The target is a DUF3168 domain-containing protein from Brachyspira, or possibly one domain of it.

Target sequence: MMNKAMYKILKRISQSSQVEIAGVYFDFVEDEKVDINNNYIVYSLETNKPRYEYEYSRSIYQVAVYSKDLTTALEIQKYIGKYFTTLREKIDNIEICGCSVDSETHSKSENDFYQAISIINILYKY

Starting nanobody (VHH), numbered sequentially along the chain: DVQLVESGGGLVQPGGSLRLSCAYSGSINSVSDMDWYRQAPGKERELVAGIYKDEDTGADSTNYADSVKGRFTISRDSAKNTVYLQMNSLKPEDTAVYYCNADLWRGDYVNNYWGQGTQVTVSS

The two are predicted to dock like this:
Amino acid sequence: MMNKAMYKILKRISQSSQVEIAGVYFDFVEDEKVDINNNYIVYSLETNKPRYEYEYSRSIYQVAVYSKDLTTALEIQKYIGKYFTTLREKIDNIEICGCSVDSETHSKSENDFYQAISIINILYKY
Amino acid sequence: DVQLVESGGGLVQPGGSLRLSCAYSGSINSVSDMDWYRQAPGKERELVAGIYKDEDTGADSTNYADSVKGRFTISRDSAKNTVYLQMNSLKPEDTAVYYCNADLWRGDYVNNYWGQGTQVTVSS
Repeated sequence: MMNKAMYKILKRISQSSQVEIAGVYFDFVEDEKVDINNNYIVYSLETNKPRYEYEYSRSIYQVAVYSKDLTTALEIQKYIGKYFTTLREKIDNIEICGCSVDSETHSKSENDFYQAISIINILYKY
Repeated sequence: DVQLVESGGGLVQPGGSLRLSCAYSGSINSVSDMDWYRQAPGKERELVAGIYKDEDTGADSTNYADSVKGRFTISRDSAKNTVYLQMNSLKPEDTAVYYCNADLWRGDYVNNYWGQGTQVTVSS
């Protein structure tokens, strides 16, 4: 499933980043895992466009970076965007055929975190 | 909770071989994905090799970083709760702390676990 492949991509990003990232989570981070001094990636599926009768499917993900420091959040967001722009590989029997960063925004989130959100469009096949 | 313990690191000459082991314990079922990462001094942690169960075939599938393809082999012995990394034709640039990593999936929710690492040094 594309959600698992997305996790694996984001985990690789988090481990290769010059900025420390404490974890990668689907949909939310549990309150007991939150440390204000840590950076996090939280991703969610915005739109799934399955093509059960066709080779290709498209999924649109929200990828949110949380940090207490806006510059840090934007640096991680930029690294994520660069990584996806050229990504072409097979992960867990899913072939990533193309990725685009459809938008990048940021805002101040609850609990004095900054939130940098990327909308990432992924074309893939099984 | 899950515990991962790496072993098998050491000092080896270029061209030599080592076999790393990652023993895991706790409430792990057969759906865990297992990876080896490495981190050289002053560098970011990088994926070396991964092993996962292909849900379509039920067999283990593997992937490798380009820098180790043809030299390293990841394998799993589920009866012994152990993942192996066979490292052949070792080069000085393979010098790093090697970490075992497990992703435990429950639906779309994942818990990630790291071992403490084992040092591999390739030097004449």

All structures here are computed, as is every verdict on whether a mutation strengthens, weakens or preserves binding; nothing is measured.

## Round 1: Y109N

Y109N is evaluated for its effect on binding, and the prediction is neutral. Neither tyrosine nor asparagine at this CDR3 position holds a steady contact with the target, so losing the ring presumably costs little. The starting design remains the parent.

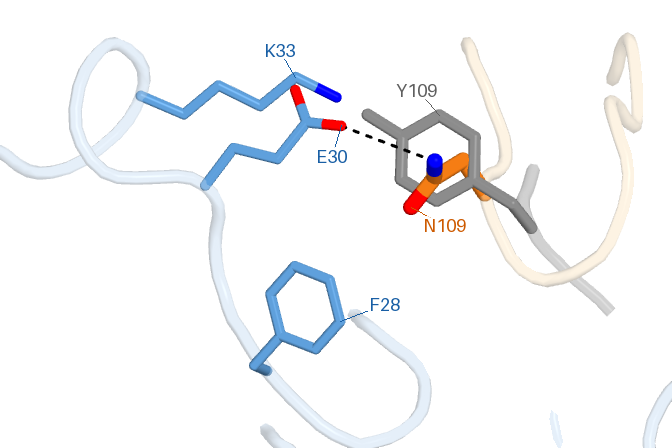
Y109N near target Phe28, Glu30 and Lys33, with the old side chain gray, the new one orange and target residues blue. Here and below, any dashes link polar atoms that lie close in one sampled model; the text follows the consensus of the predictions, so the two can differ.

## Round 2: Y109N/N111D

For Y109N/N111D, predicted affinity is higher than the parent's. Asn109 only grazes target Phe26. Further along CDR3, the hydrogen bond from Asn111 to target Lys33 becomes a salt bridge from Asp111, although the new carboxylate lies near the like charge of target Glu30. Binder Arg106 also gains a salt bridge to Glu30.

Since Y109N alone is neutral, the gain probably comes from N111D and these paired charges. The double mutant becomes the parent.

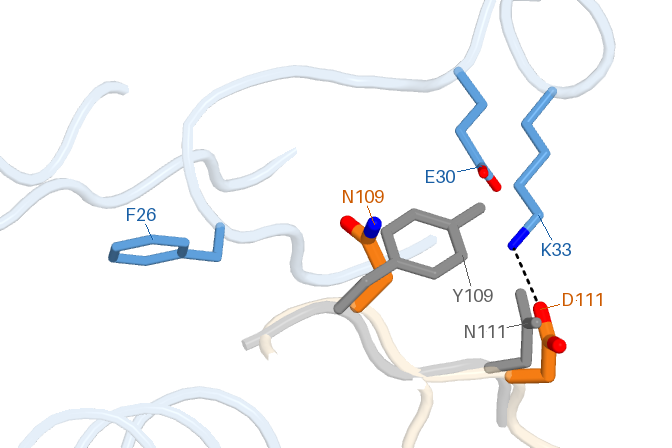
Y109N/N111D with target Phe26, Glu30 and Lys33.

## Round 3: R106N/D108S

With R106N/D108S, the binder is predicted to bind less tightly. In CDR3, Ser108 rests against target Phe26 as the aspartate does, but Asn106 has no lasting contact, and the salt bridge to target Glu30 disappears. Two repulsions also go, binder Arg106 with target Lys33 and binder Asp111 with Glu30, evidently without compensating. The lost bridge is the likelier cause, though the mutations are not separated. The parent stays.

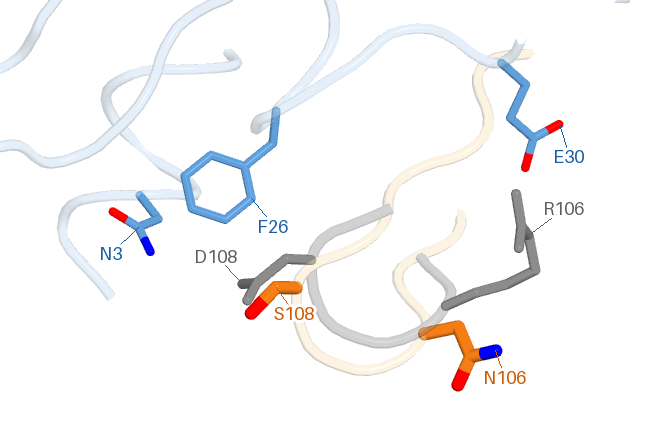
R106N/D108S with target Asn3, Phe26 and Glu30.

## Round 4: V110L

The computed call on V110L is strongly unfavorable. In the parent, Val110 of CDR3 packs against Tyr7 on a target helix. With leucine, the model cannot place the binder reliably, so there are no new contacts to interpret. Both residues are hydrophobic, which suggests that size or shape matters here: leucine is longer and branches farther from the backbone. Valine is kept.

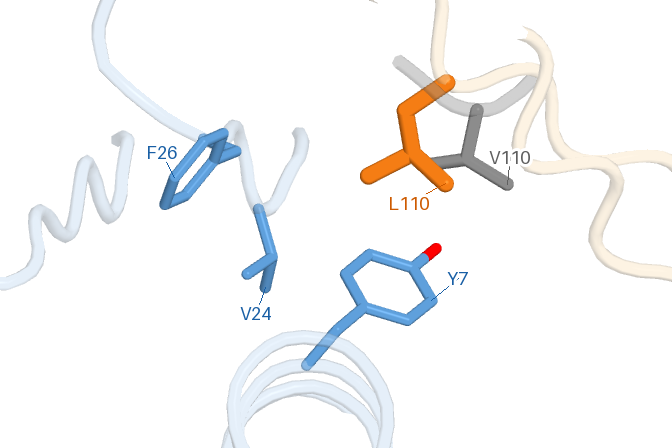
V110L with target Tyr7, Val24 and Phe26.

## Round 5: Y52A/R106Y

Variant Y52A/R106Y has lower predicted affinity than the parent. Tyr52 in CDR2 lies against target Asp92, whereas alanine scarcely reaches Asp92 or Lys8. In CDR3, Tyr106 gives up the salt bridge to target Glu30 and finds no stable partner. Each mutation removes an interaction, so either could be responsible, and neither is carried forward.

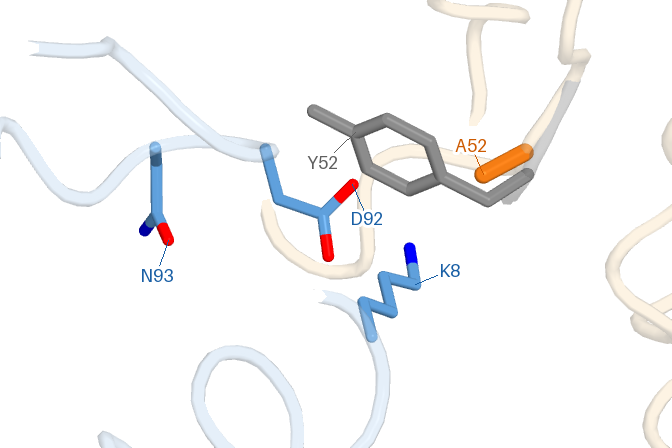
Y52A with target Lys8, Asp92 and Asn93.

## Round 6: D33M/D111E

With D33M/D111E, the binder is expected to bind far less tightly, and no dependable complex emerges. In the parent, Asp33 of CDR1 forms a salt bridge with target Lys8, despite sitting near target Asp92, and Asp111 pairs with target Lys33. Methionine removes the first charge, while glutamate extends the second by one carbon. Either might disturb the pairing with lysine. The parent is unchanged.

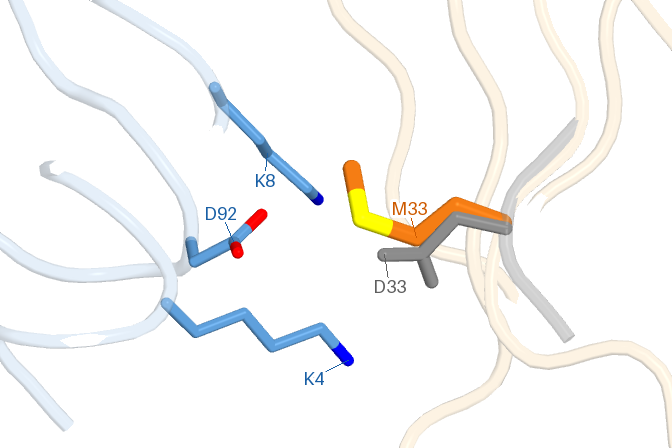
D33M, with the variant laid onto the earlier design's pose, beside target Lys4, Lys8 and Asp92.

## Round 7: Y52S/D108V

Y52S/D108V is evaluated next, and the predicted effect is favorable. Where Tyr52 simply leans on target Asp92, Ser52 hydrogen-bonds to both Asp92 and Lys8. Val108 keeps the contact with target Phe26, and a nonpolar side chain plausibly suits that ring better than a carboxylate. Binder Val110 also gains a backbone hydrogen bond to target Lys33.

Binder Asp33 loses its bridge to Lys8 but pairs with target Lys4. The benefit cannot be assigned to one mutation, and both enter the new parent.

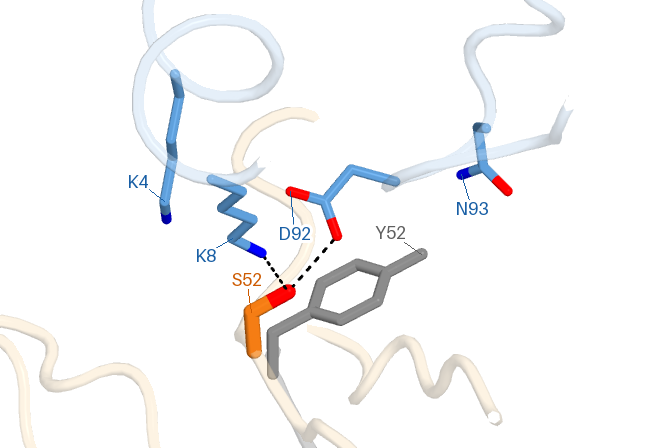
Y52S with target Lys4, Lys8, Asp92 and Asn93.

## Round 8: D33F/V110D

For D33F/V110D, predicted affinity falls far below the parent's, and the model settles on no trustworthy arrangement. Phenylalanine cannot replace the salt bridge from binder Asp33 to target Lys4. Aspartate at 110 puts a charge where valine offers target Tyr7 a nonpolar surface. Both are plausible chemical mismatches, and both are dropped.

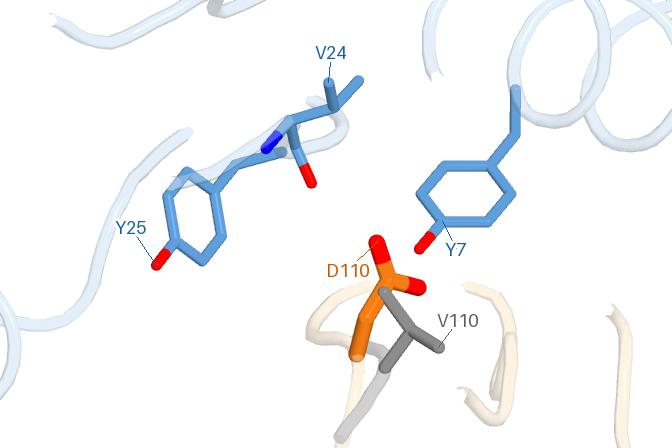
V110D with target Tyr7, Val24 and Tyr25.

## Round 9: E55P/V110Q

With E55P/V110Q, the binder is predicted to hold the target much more weakly, and its placement is uncertain. Glu55 in CDR2 only brushes target Met1 and Lys4, though proline could still reshape the loop by restricting its backbone. Glutamine is longer and more polar than the valine that meets target Tyr7. Round 4 makes position 110 the natural suspect, without clearing the proline. The parent stands.

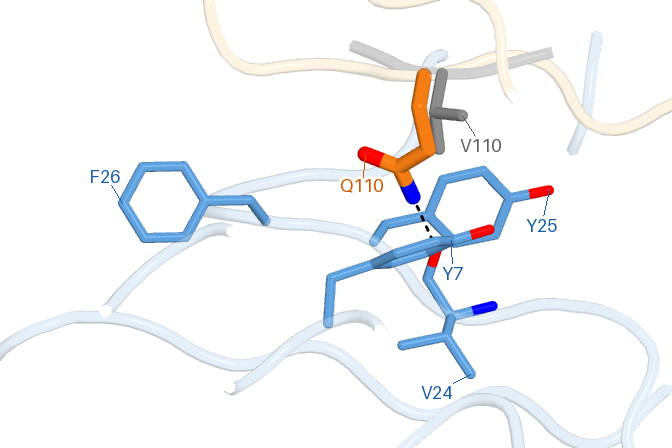
V110Q with target Tyr7, Val24, Tyr25 and Phe26.

## Round 10: D33W/V108T

The computed verdict on D33W/V108T is strongly unfavorable. Trp33 trades the salt bridge with target Lys4 for packing against Tyr7 and Lys8, and binder Trp105 picks up target Asn3. Meanwhile, the more polar Thr108 retains only a glancing contact with target Phe26. Binder Arg106 loses target Glu30, and Val110 loses its backbone bond to target Lys33.

The added packing apparently fails to repay the loosening of CDR3. Neither mutation is kept.

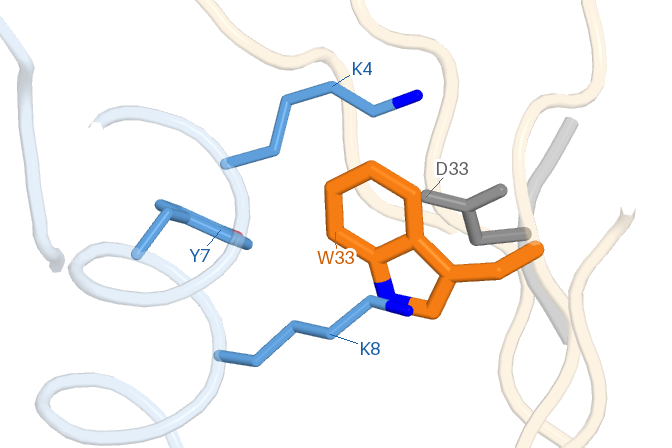
D33W with target Lys4, Tyr7 and Lys8.

## Round 11: S52F/V110I

Variant S52F/V110I has much lower predicted affinity than the parent. Phe52 lies against target Asp92 but cannot make serine's hydrogen bonds to it and Lys8; binder Asp33 regains its bridge to that lysine. Ile110 preserves both the packing on target Tyr7 and the backbone bond to Lys33.

The visible loss is at position 52, but the contacts hardly explain so large a drop, and isoleucine's extra bulk may contribute. The parent is retained.

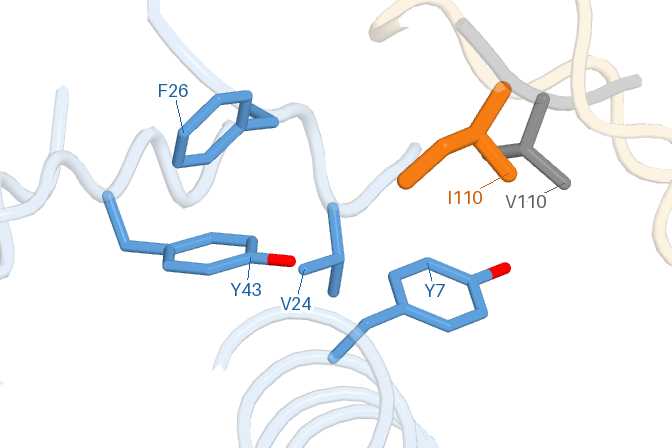
V110I with target Tyr7, Val24, Phe26 and Tyr43.

## Round 12: R106N/N112D

With R106N/N112D, the modelled binding is weaker. Asn106 again forfeits the bridge to target Glu30. In CDR3, Asn112 only skims target Tyr7 and Lys11, whereas Asp112 forms a salt bridge with Lys11.

However, binder Asp35 and Tyr37 lose their contacts with that lysine, and binder Asp103 loses its hydrogen bond to Tyr7. Binder Asp33 recovers target Lys8 but comes near the like charge of Asp92. The parent remains in place.

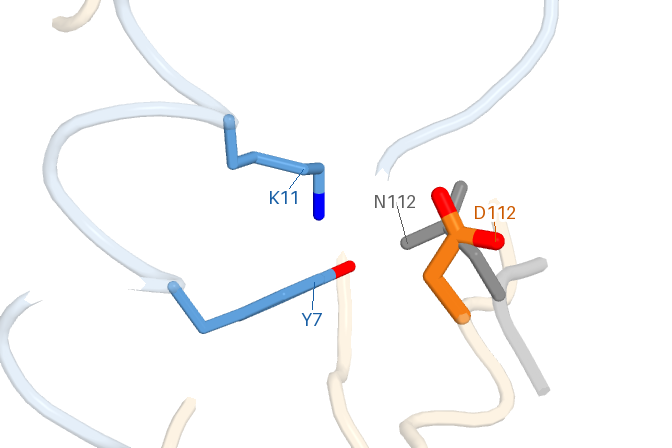
N112D with target Tyr7 and Lys11.

## Round 13: D33Y/R106K

D33Y/R106K is predicted to be strongly unfavorable and yields no credible binding geometry. Tyrosine removes the charge that pairs binder position 33 with target Lys4. Lysine keeps the positive charge at 106, but has less reach and fewer hydrogen-bond donors than arginine for engaging target Glu30. Their separate effects are unknown, and the parent keeps Asp33 and Arg106.

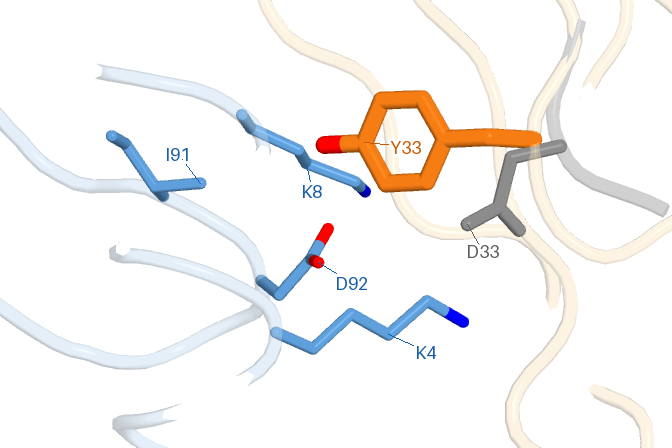
D33Y, with the variant laid onto the earlier design's pose, beside target Lys4, Lys8, Ile91 and Asp92.

## Round 14: N101D/W105Q

For N101D/W105Q, computed affinity is far lower than the parent's, with no reliable structure of the complex. In the parent's CDR3, Asn101 hydrogen-bonds to target Lys11, and Trp105 covers target Lys4 and Tyr7. An aspartate might seem suited to Lys11, but binder Asp35 and Asp103 already pair with it, so more negative charge could be crowding. Glutamine, in turn, lacks tryptophan's broad packing face. Both mutations are discarded.

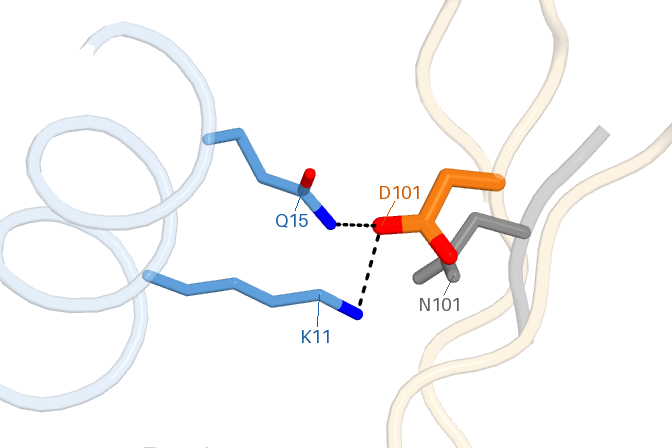
N101D with target Lys11 and Gln15.

## Round 15: N112D

With N112D alone, the binder is expected to bind about as tightly as the parent. Asp112 again turns a faint contact into a salt bridge with target Lys11, and binder Asp33 regains target Lys8. Yet binder Asp35 loses its bridge to Lys11, and Tyr37 and Asp103 stop packing against it. The lysine seems merely to exchange partners.

This result also points to R106N as the main cost in round 12. The parent keeps Asn112.

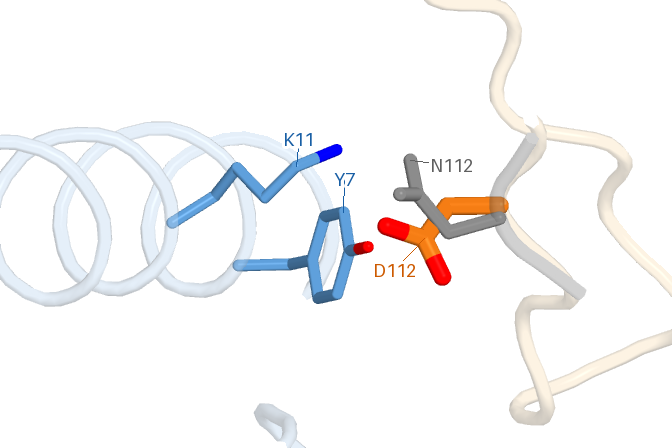
N112D with target Tyr7 and Lys11.

## Round 16: D103G/N109S

The prediction for D103G/N109S is strongly unfavorable. Asp103 in CDR3 packs against target Tyr7 and Lys11, hydrogen-bonding to the first and forming a salt bridge with the second. Glycine does none of this. Ser109 loses only asparagine's light touch on target Phe28 and Glu30.

Binder Asn112 steps in with hydrogen bonds to Tyr7 and Lys11, and Asp33 bridges to target Lys8, but the Arg106 salt bridge and the Val110 backbone bond vanish. D103G is the likelier cause, perhaps also by making the loop more flexible. The parent is unchanged.

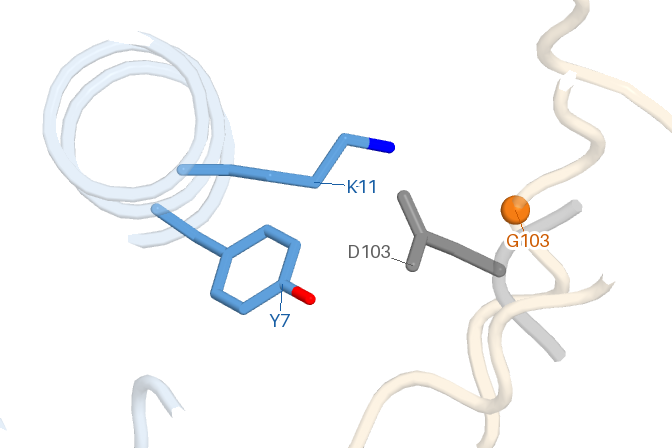
D103G with target Tyr7 and Lys11.

## Round 17: D54L

Variant D54L has higher predicted affinity than the parent. Asp54 in CDR2 hydrogen-bonds to target Asn93, whereas leucine packs against both Asp92 and Asn93 in that target loop. Ser61 of the binder framework also gains packing and a hydrogen bond with Asp92. Removing a negative charge near an acidic target residue may let the surfaces settle together. This mutation is carried forward.

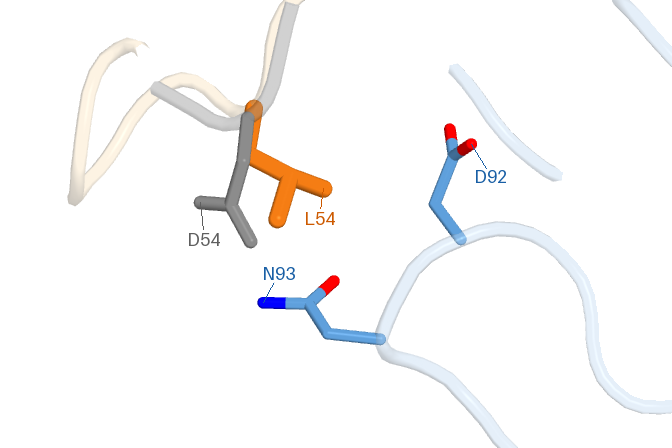
D54L with target Asp92 and Asn93.

## The final design

The best design carries Y52S/D54L/D108V/Y109N/N111D. It is predicted to bind far better than the starting nanobody, with moderate confidence in the modelled interface.

Final sequence: DVQLVESGGGLVQPGGSLRLSCAYSGSINSVSDMDWYRQAPGKERELVAGISKLEDTGADSTNYADSVKGRFTISRDSAKNTVYLQMNSLKPEDTAVYYCNADLWRGVNVDNYWGQGTQVTVSS

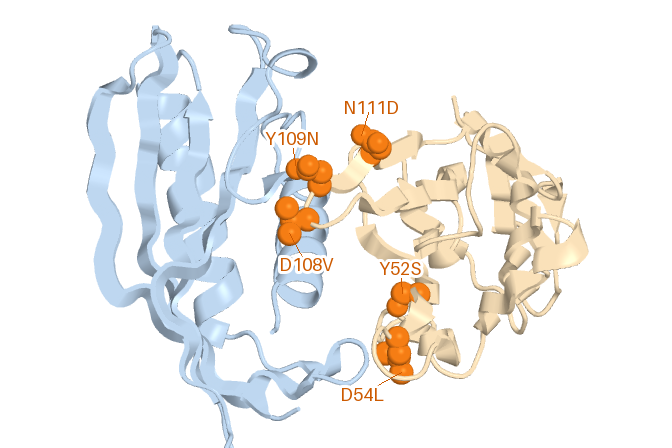
The final complex, with the target pale blue, the binder pale orange and the side chains that differ from the start as orange spheres.

## What the predictions favor

Along the target helix bearing Lys4, Tyr7 and Lys11, the predictions favor acidic partners for the lysines and close packing on the tyrosine. Binder Asp33 pairs with Lys4, while Asp35, Asn101 and Asp103 engage Lys11. Trp105 and a compact Val110 meet Tyr7. Framework residues Tyr37, Glu44, Arg45, Leu47 and Trp114 extend the interface as far as target Gln18, but are never varied.

Around target Glu30 and Lys33, complementary charges are favored, supplied by binder Arg106 and Asp111, with nonpolar Val108 against nearby target Phe26. The target's Asp92–Asn93 loop appears to suit small hydrogen-bonding side chains at binder positions 52 and 61, together with leucine packing at 54. Binder Asp56 adds hydrogen bonds to target Asn93 and Tyr126.

The predictions argue against enlarging Val110 or making it polar, replacing Asp33 with a bulky uncharged residue, and giving up Arg106, Asp103 or Trp105, although most of this evidence comes from double mutants. They also show no benefit from adding another acid beside target Lys11, which already has its partners.